Engineer: The target is a DUF192 domain-containing protein from Pseudomonadota, possibly a single domain of it, and the binder is a nanobody.

Target sequence: MRLKHLGIIFLSIYSAFGFAEIDCAEDYSYDKNSKSCVKFLTSDSDRKKGLMFKKELKPNHELHFLWKNEQLRCMWMKNTSIPIDILFIDQDKELVLEKGIPYSKERICHEAIIVVEANRGELSKKFGLNYQ

Starting binder: QVQLQESGGGLVQAGGSLRLSCAASGSNSNRSILGWYRQAPGKLRELVAAIFSNDDKFYADSVKGRFTISRDNAKNTVYLQMNSLKAEDTAVYYCNAVGFGTTRIQWYWGQGTQVTVSS

Here is the predicted structure of the unmutated complex.
């Protein structure tokens, strides 16, 4: 409850306009289409690391995992303390949304070429999706 | 609605070069991921190269050092420069765009352009 809307006020006062350098965390870039801060993960090592050992993920920050083809993709929450949404995206635009439960070693597997991770509730709300 | 049109395919000798272009028309919007996929006979379609909204790039291992993806935002066009072509590069090449909007994700595909590399 000390988390008042002060952070939002930050955003309001920062611009002339452009909030062209909107408060994206290090290694994230603002994506004006989604109005989110995005980090793209394309190497095996980056994808395996994900959000491991991170203590927080700022609001509206997303990890976008990309592979070269659609296959069964298995994600887990090993060493991951942040409650997250995990969205599986295939080439046929089928969206499957799962909960990432902190520290769970259960593998969650769906066909995908892109996986998006964000704070719990953000992708559910953004896309109007229920959890699987 | 966005339409994607590829051009620049054709027949080329091994060791040669081609430049593919993909022009976007219709709705005016930048896409979060622009990519080139290819599909050879009997194989699954695979991502060859991508350029992201932050200008980072991805290349499949099989084309690194030979292919270069680029874009011209003023022309809504993405390019694939293909150098040192090999017979194994023979495929239909598809332009792709993925738009991560504020409420939905949209996929767009071109019709494909044939690239044939003869030995």
């Amino acid at each position: 409850m000390r988390l008042k809307h002060l952070g939002i006020i930050f955003l309001s006062i920062y611009s002339a306009f452009g909030f062209a350098e909107i408060d994206c965390a290090e290694d994230y870039s603002y994506d004006k289409n989604s109005k989110s801060c995005v980090k793209f993960l394309t190497s095996d090592s980056d994808r395996k690391k994900g959000l491991m050992f991170k203590k927080e993920l700022k609001p509206n920050h997303e990890l976008h995992f990309l592979w070269k083809n659609e296959q069964l993709r298995c994600m887990w929450m090993k060493n991951t303390s942040i409650p997250i949404d995990i969205l599986f995206i295939d080439q046929d635009k089928e969206l499957v949304l799962e909960k990432g439960i902190p520290y769970s070693k259960e593998r969650i597997c769906h066909e995908a070429i892109i996986v998006v991770e964000a704070n719990r509730g953000e992708l559910s709300k953004k896309f109007g999706l229920n959890y699987q | 609605q966005v339409q994607l049109q590829e051009s620049g395919g054709g027949l080329v000798q091994a060791g040669g070069s081609l430049r593919l272009s993909c022009a976007a028309s219709g709705s005016n919007s930048n896409r979060s991921i622009l990519g080139w996929y290819r599909q050879a006979p009997g194989k699954l379609r695979e991502l060859v190269a991508a350029i992201f909204s932050n200008d980072d790039k991805f290349y499949a291992d099989s084309v690194k050092g030979r292919f270069t993806i680029s874009r011209d935002n003023a022309k809504n066009t993405v390019y694939l420069q293909m150098n040192s072509l090999k017979a194994e590069d023979t495929a239909v090449y598809y332009c792709n765009a993925v738009g991560f909007g504020t409420t939905r994700i949209q996929w767009y595909w071109g019709q494909g352009t044939q690239v044939t590399v003869s030995s």

What is the site like?

Analyst: It is mostly strands, with hydrophobic target residues such as Phe40, Leu66, Ile89 and Ile114, plus a polar stretch from Asp31 to Lys35. All structures and outcomes here are computed, not measured. Numbering is sequential along each chain and follows no antibody scheme. Each step edits the reference, meaning the best binder so far.

Engineer: What does Ser32→Pro + Phe100→Leu do to the strength of the complex?

Analyst: It is predicted to weaken it greatly. In the reference, CDR1's Ser32 hydrogen-bonds to target Asp31, while CDR3's Phe100 nestles among target His64, Ile89, Ile114 and Val116. The variant cannot be placed reliably, so either the lost hydroxyl or the lost ring could be responsible.

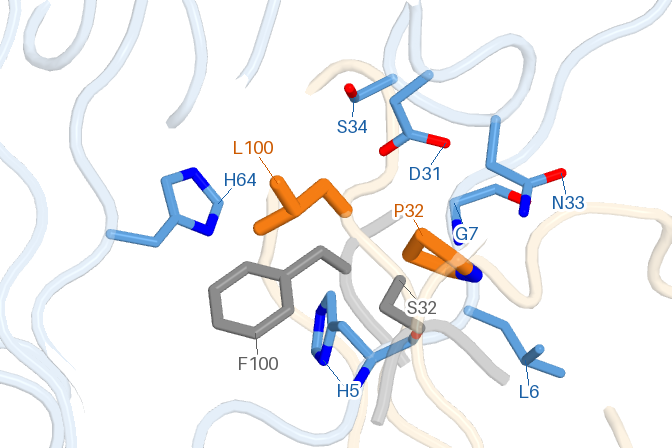
Ser32→Pro + Phe100→Leu, with old side chains gray, new ones orange, and target residues, including Asp31, Ser34 and His64, blue. Only one of the repeated predictions is pictured each time, with dashes for its possible hydrogen bonds; the text counts only contacts that most of the models share.

Engineer: Does Phe100→His strengthen the binder's hold on the target?

Analyst: No, predicted binding gets far weaker, with no dependable bound arrangement. Histidine keeps a ring but is smaller and more polar, which probably suits this largely hydrophobic patch poorly.

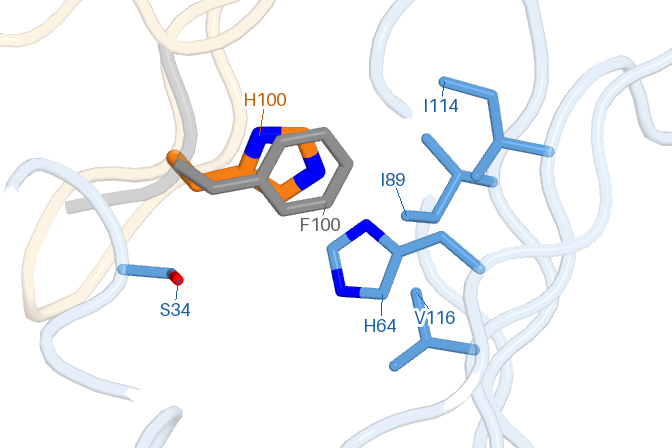
Phe100→His with target Ser34, His64, Ile89, Ile114 and Val116.

Engineer: Is the Ile105→Phe variant predicted to bind more strongly?

Analyst: No, it is expected to bind far more weakly. CDR3's Ile105 rests against target Ile89, Leu95 and Phe127. Phenylalanine loses Leu95, and binder Phe100 loses target Ile89 and Val116, suggesting that the bulkier ring unsettles the loop.

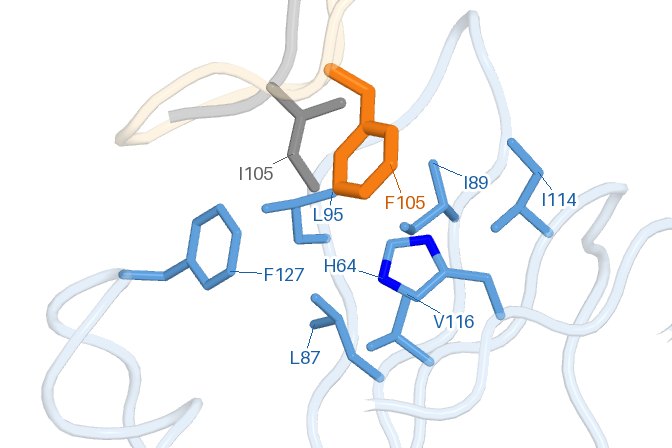
Ile105→Phe with target Ile89, Leu95, Val116 and Phe127.

Engineer: For binding, is Phe58→Thr + Thr103→Val an upgrade or a downgrade?

Analyst: A large predicted downgrade. CDR2's Phe58 lies against target Thr42, while CDR3's Thr103 only grazes target Lys126 and Phe127. The variant has no trustworthy placement, so contacts cannot show which edit hurts.

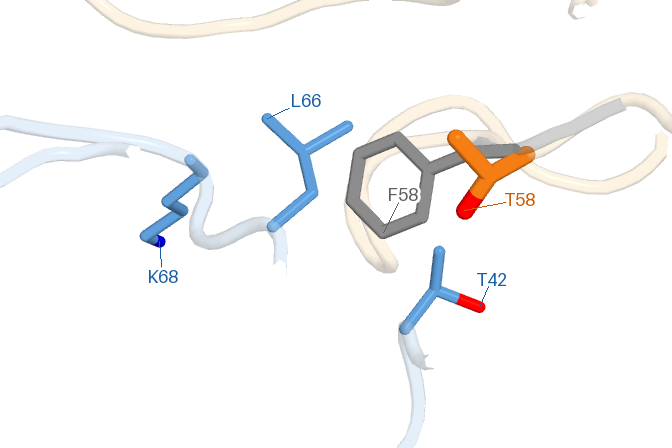
Phe58→Thr, overlaid on the reference pose, with target Thr42, Leu66 and Lys68.

Engineer: Which way does Phe58→Tyr + Phe100→Ser shift affinity?

Analyst: Sharply downward in the prediction, and no clear pose emerges. Serine probably cannot fill the space binder Phe100 occupies, though this pair does not isolate it.

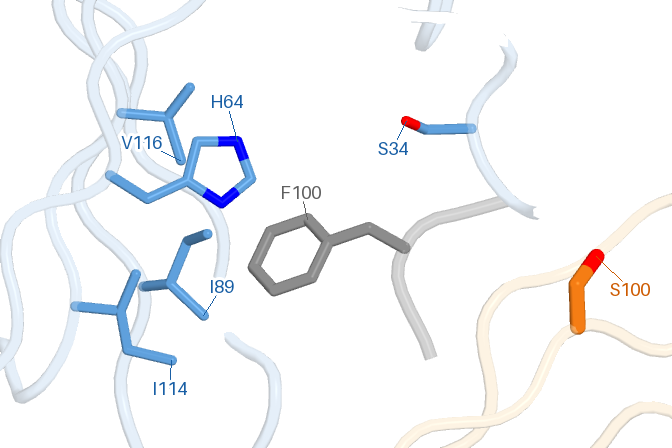
Phe100→Ser, overlaid on the reference pose, with target His64, Ile89, Ile114 and Val116.

Engineer: What does Ser53→Gly + Thr102→Asp do to the complex?

Analyst: It weakens the modelled complex greatly. Binder Asp102 forms a salt bridge with target Lys35 but loses threonine's contact with target Ser34. In CDR2, Gly53 gives up faint contact with target Asp31 and Phe40, and binder Phe100 leaves target Val116. The new charge pair apparently cannot compensate.

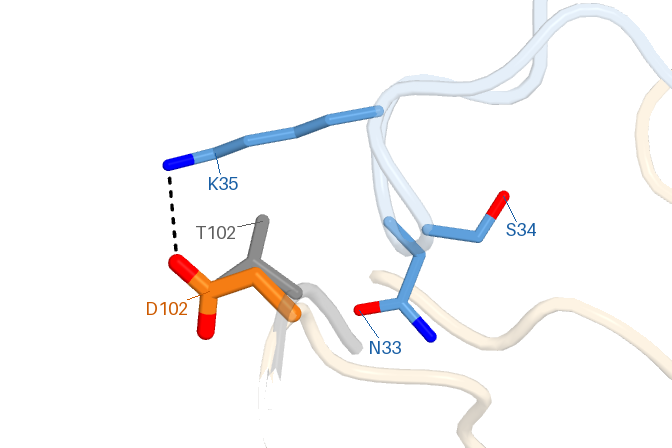
Thr102→Asp with target Asn33, Ser34 and Lys35.

Engineer: Does Ile105→Leu tighten the hold?

Analyst: No, computed binding gets weaker. Leucine only brushes target Ile89, Leu95 and Phe127, and the salt bridge from binder Glu46 to target Lys68 disappears. Leucine matches isoleucine in size, so the branching probably matters.

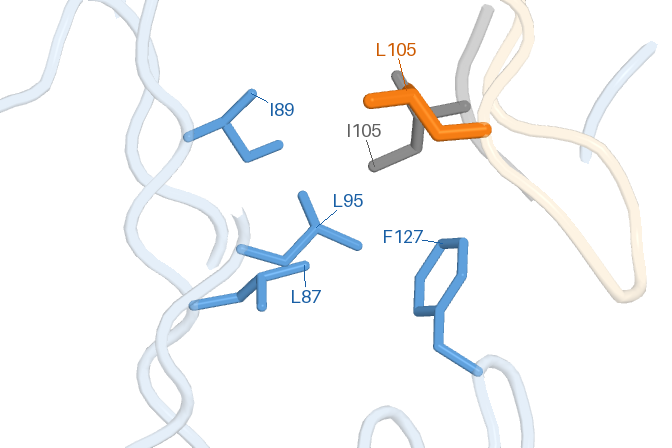
Ile105→Leu with target Leu87, Ile89, Leu95 and Phe127.

Engineer: Is Ser32→Thr + Phe100→Tyr expected to bind more strongly?

Analyst: No, it is predicted to bind far more weakly. Binder Thr32 keeps the hydrogen bond to target Asp31 and reaches target Phe40. Binder Tyr100, however, loses target Ile89, Val116 and the backbone bond to Ser34. Its hydroxyl may fit badly, although the edits are not separated.

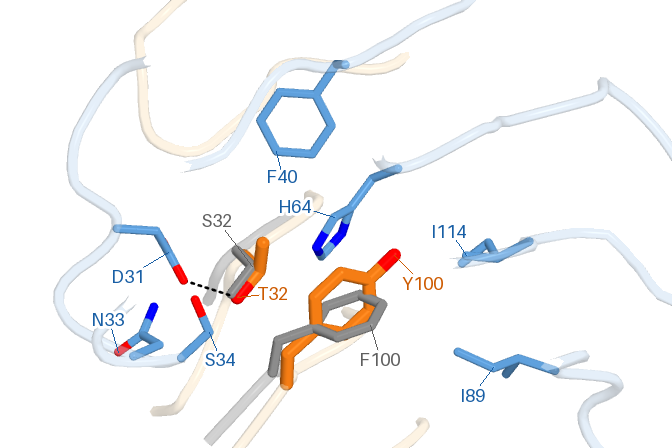
Ser32→Thr + Phe100→Tyr with target Asp31, Phe40, His64, Ile89 and Ile114.

Engineer: Is Arg31→Phe an upgrade or a downgrade?

Analyst: A predicted upgrade, and it becomes the reference. Either side chain at this CDR1 position merely skims target Asn33. Binder Ser32 gains a hydrogen bond to that asparagine, while CDR3 loses contacts with target Ser34 and Val116. The contacts do not clearly explain the gain.

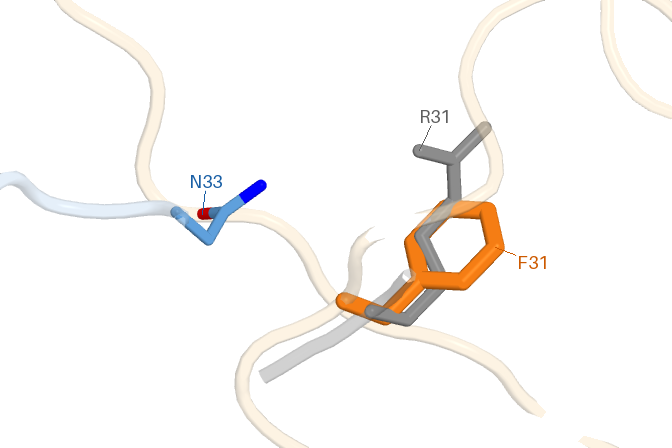
Arg31→Phe with target Asn33.

Engineer: Predict how Ser53→Arg + Arg104→Leu shifts affinity.

Analyst: Expected affinity drops steeply. Binder Ser53 now hydrogen-bonds to target Asp31, whereas arginine leans against target Asp31 and Phe40. The binder shifts, and despite some new contacts, its Ser32 loses the bonds to target Asp31 and Asn33. Binder position 104 hardly meets target Phe127 either way, so crowding by Arg53 is a plausible but unproven cause.

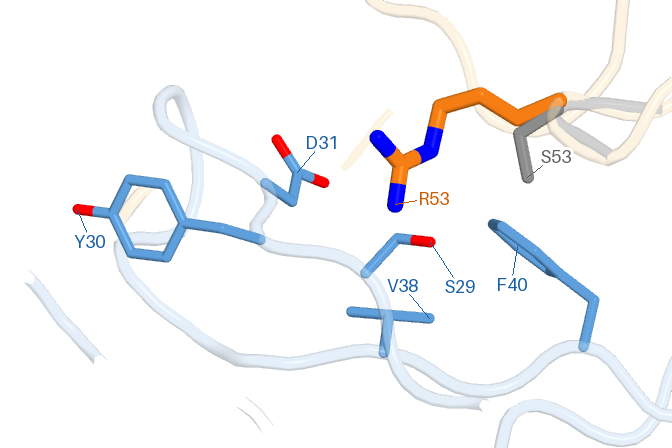
Ser53→Arg, with the reference overlaid on the new pose, beside target Ser29, Asp31 and Phe40.

Engineer: What does Thr102→Pro + Thr103→Gly do to the complex?

Analyst: It is predicted to strengthen it, and both edits join the reference. The two threonines make only glancing contact. Binder Pro102 sits against target Lys35 and Lys126, and binder Gly103 forms a backbone-to-backbone hydrogen bond with Lys126. Binder Phe100 also bonds to that lysine through its backbone and regains target Val116. Rigid proline and flexible glycine may together allow a better-fitting turn.

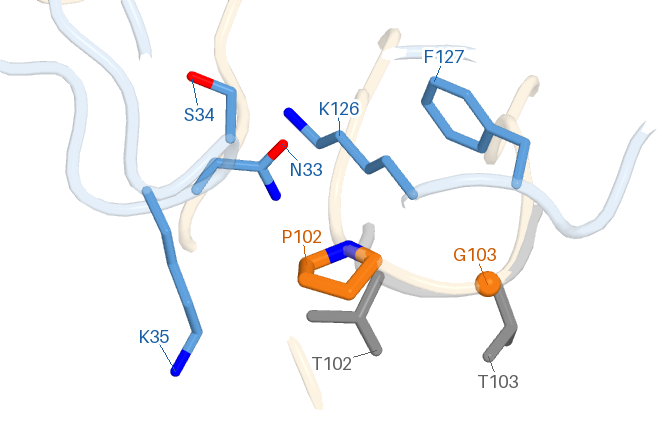
Thr102→Pro + Thr103→Gly with target Lys35, Lys126 and Phe127.

Engineer: Does Ser53→Asn + Gly101→Ser strengthen the hold?

Analyst: No, predicted binding stays roughly where it is, and the reference stands. Binder Asn53 keeps the hydrogen bond to target Asp31, and binder Ser101 bonds to target Asn33, which glycine's backbone already does. The edits seem to serve the same partners.

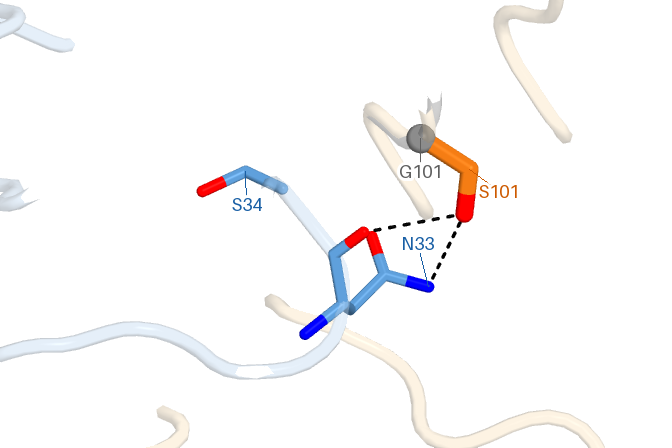
Gly101→Ser with target Asn33 and Ser34.

Engineer: Is Ser32→Lys + Arg104→Asn predicted to bind more strongly?

Analyst: No, the prediction is far weaker binding, without a credible pose. A long lysine probably cannot reproduce binder Ser32's close hydrogen bonds to target Asp31 and Asn33, despite the attractive charge. Binder Arg104 has little target contact, but its replacement could contribute.

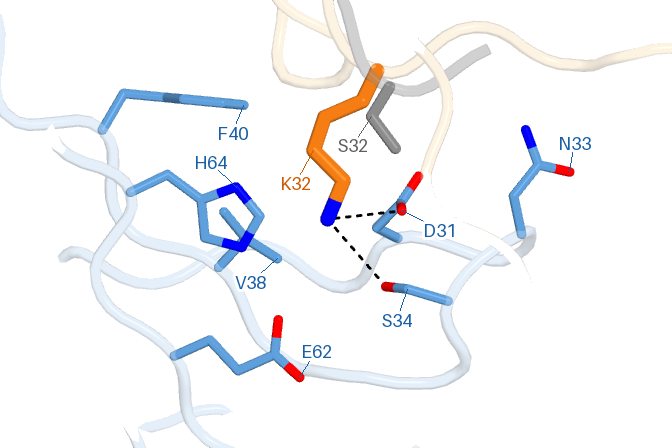
Ser32→Lys with target Asp31, Asn33, Phe40 and Glu62.

Engineer: Is Phe52→Glu + Phe100→Arg an upgrade or a downgrade?

Analyst: A severe computed downgrade, with the binder's placement uncertain. CDR2's Phe52 covers target Phe40, Thr42 and Leu66, and binder Phe100 fills its own hydrophobic patch. Burying charge at either is probably costly.

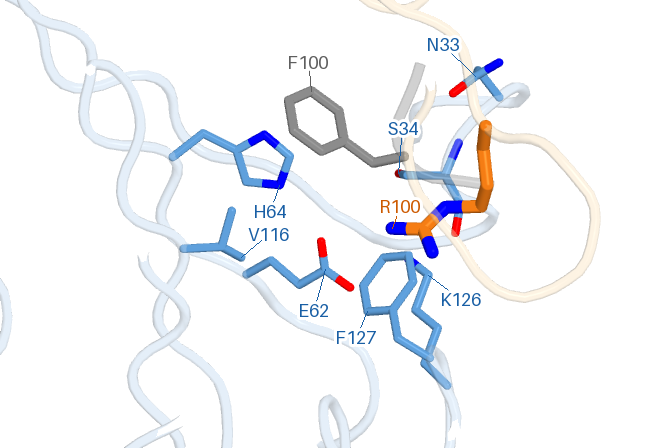
Phe100→Arg, overlaid on the reference pose, with target Glu62, His64, Val116 and Lys126.

Engineer: Which way does Phe58→Tyr + Trp107→Phe move affinity?

Analyst: Upward in the prediction, and both edits enter the reference. Binder Tyr58 still meets target Thr42. CDR3's Phe107 keeps target Ile89, Gln91 and Ile113 while trading Ile114 for Lys93. Binder Val98 picks up target Ile114, and binder Ile105 gains a backbone hydrogen bond to target Lys93. The smaller ring may let the loop settle, but neither edit can be credited alone.

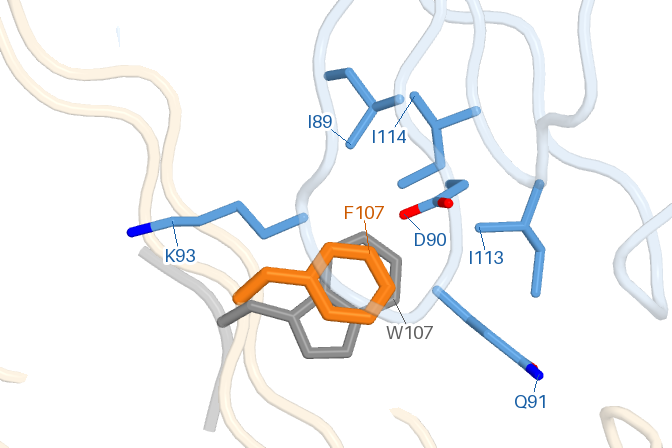
Trp107→Phe with target Ile89, Gln91, Lys93, Ile113 and Ile114.

Engineer: Does Ser32→Gly + Phe107→Tyr improve the grip?

Analyst: No, modelled binding weakens. Binder Gly32 lacks serine's hydrogen bonds to target Asp31 and Asn33, binder Tyr107 loses target Ile113, and binder Phe100 loses target Ile89. Both the polar and the hydrophobic losses may count.

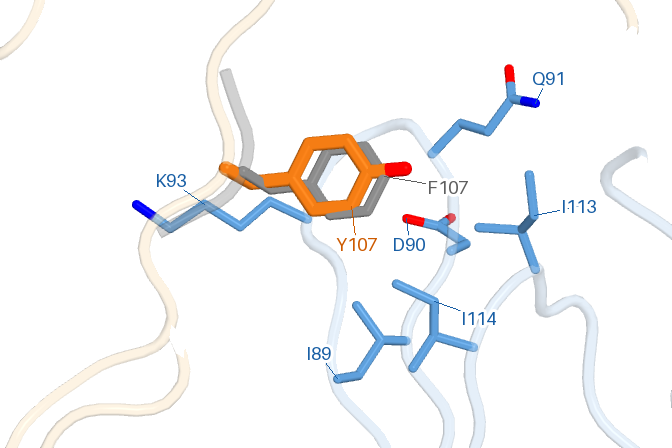
Phe107→Tyr with target Ile89, Gln91, Lys93 and Ile113.

Engineer: Is Phe31→Asn + Ile33→Leu expected to bind more strongly?

Analyst: No, it is expected to bind much more weakly. Binder position 31 stays marginal, while binder position 33 switches from target Phe40 to Leu66. Binder Ile105 also loses its hold on target Lys93. Altered branching may disturb the fit, though removing binder Phe31 could matter too.

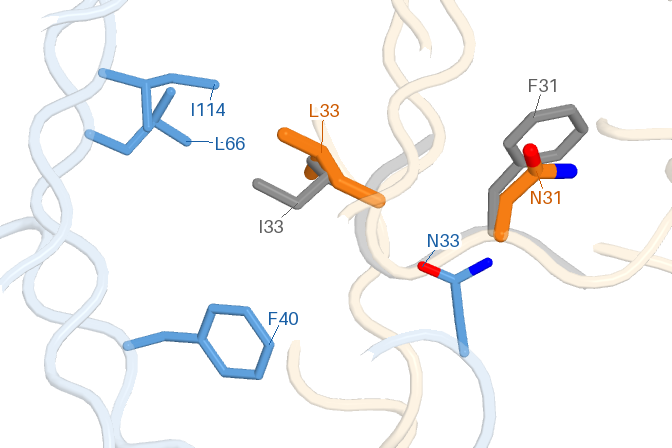
Phe31→Asn + Ile33→Leu with target Asn33, Phe40, Leu66 and Ile114.

Engineer: Which design is best overall?

Analyst: The one carrying Arg31→Phe + Phe58→Tyr + Thr102→Pro + Thr103→Gly + Trp107→Phe. It is predicted to bind far better than the start, with a confidently modelled interface.

Final binder: QVQLQESGGGLVQAGGSLRLSCAASGSNSNFSILGWYRQAPGKLRELVAAIFSNDDKYYADSVKGRFTISRDNAKNTVYLQMNSLKAEDTAVYYCNAVGFGPGRIQFYWGQGTQVTVSS

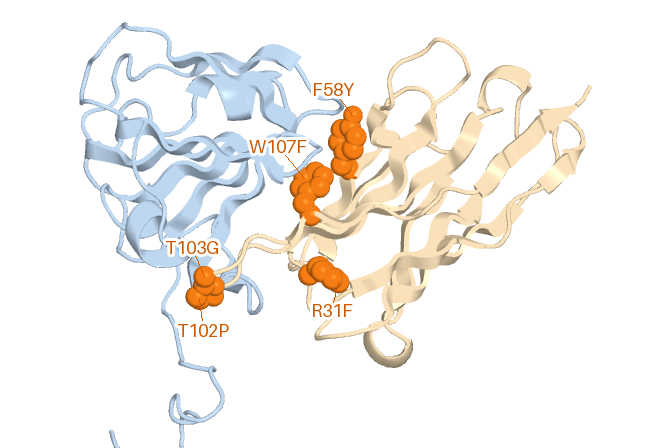
The whole final complex, with the target pale blue, the binder pale orange and side chains that differ from the start as orange spheres.

Engineer: What does this target want from a binder?

Analyst: The predictions favor closely fitted hydrophobic side chains. In CDR3, that means Phe100, Ile105 and Phe107 around target Ile89. Binder Ile33 and Phe52 cover target Phe40, and an aromatic residue at binder position 58 meets target Thr42.

They also favor small hydrogen-bonding residues at binder positions 32 and 53, facing target Asp31, and the binder's Pro102 and Gly103 together beside target Lys126. Binder Phe31 is preferred to arginine for unclear reasons.

They disfavor histidine at binder position 100 and leucine or phenylalanine at 105. With less certainty, because the evidence comes from paired edits, they argue against other replacements of binder Phe100, charge at 52, and long charged side chains or glycine at 32 and 53.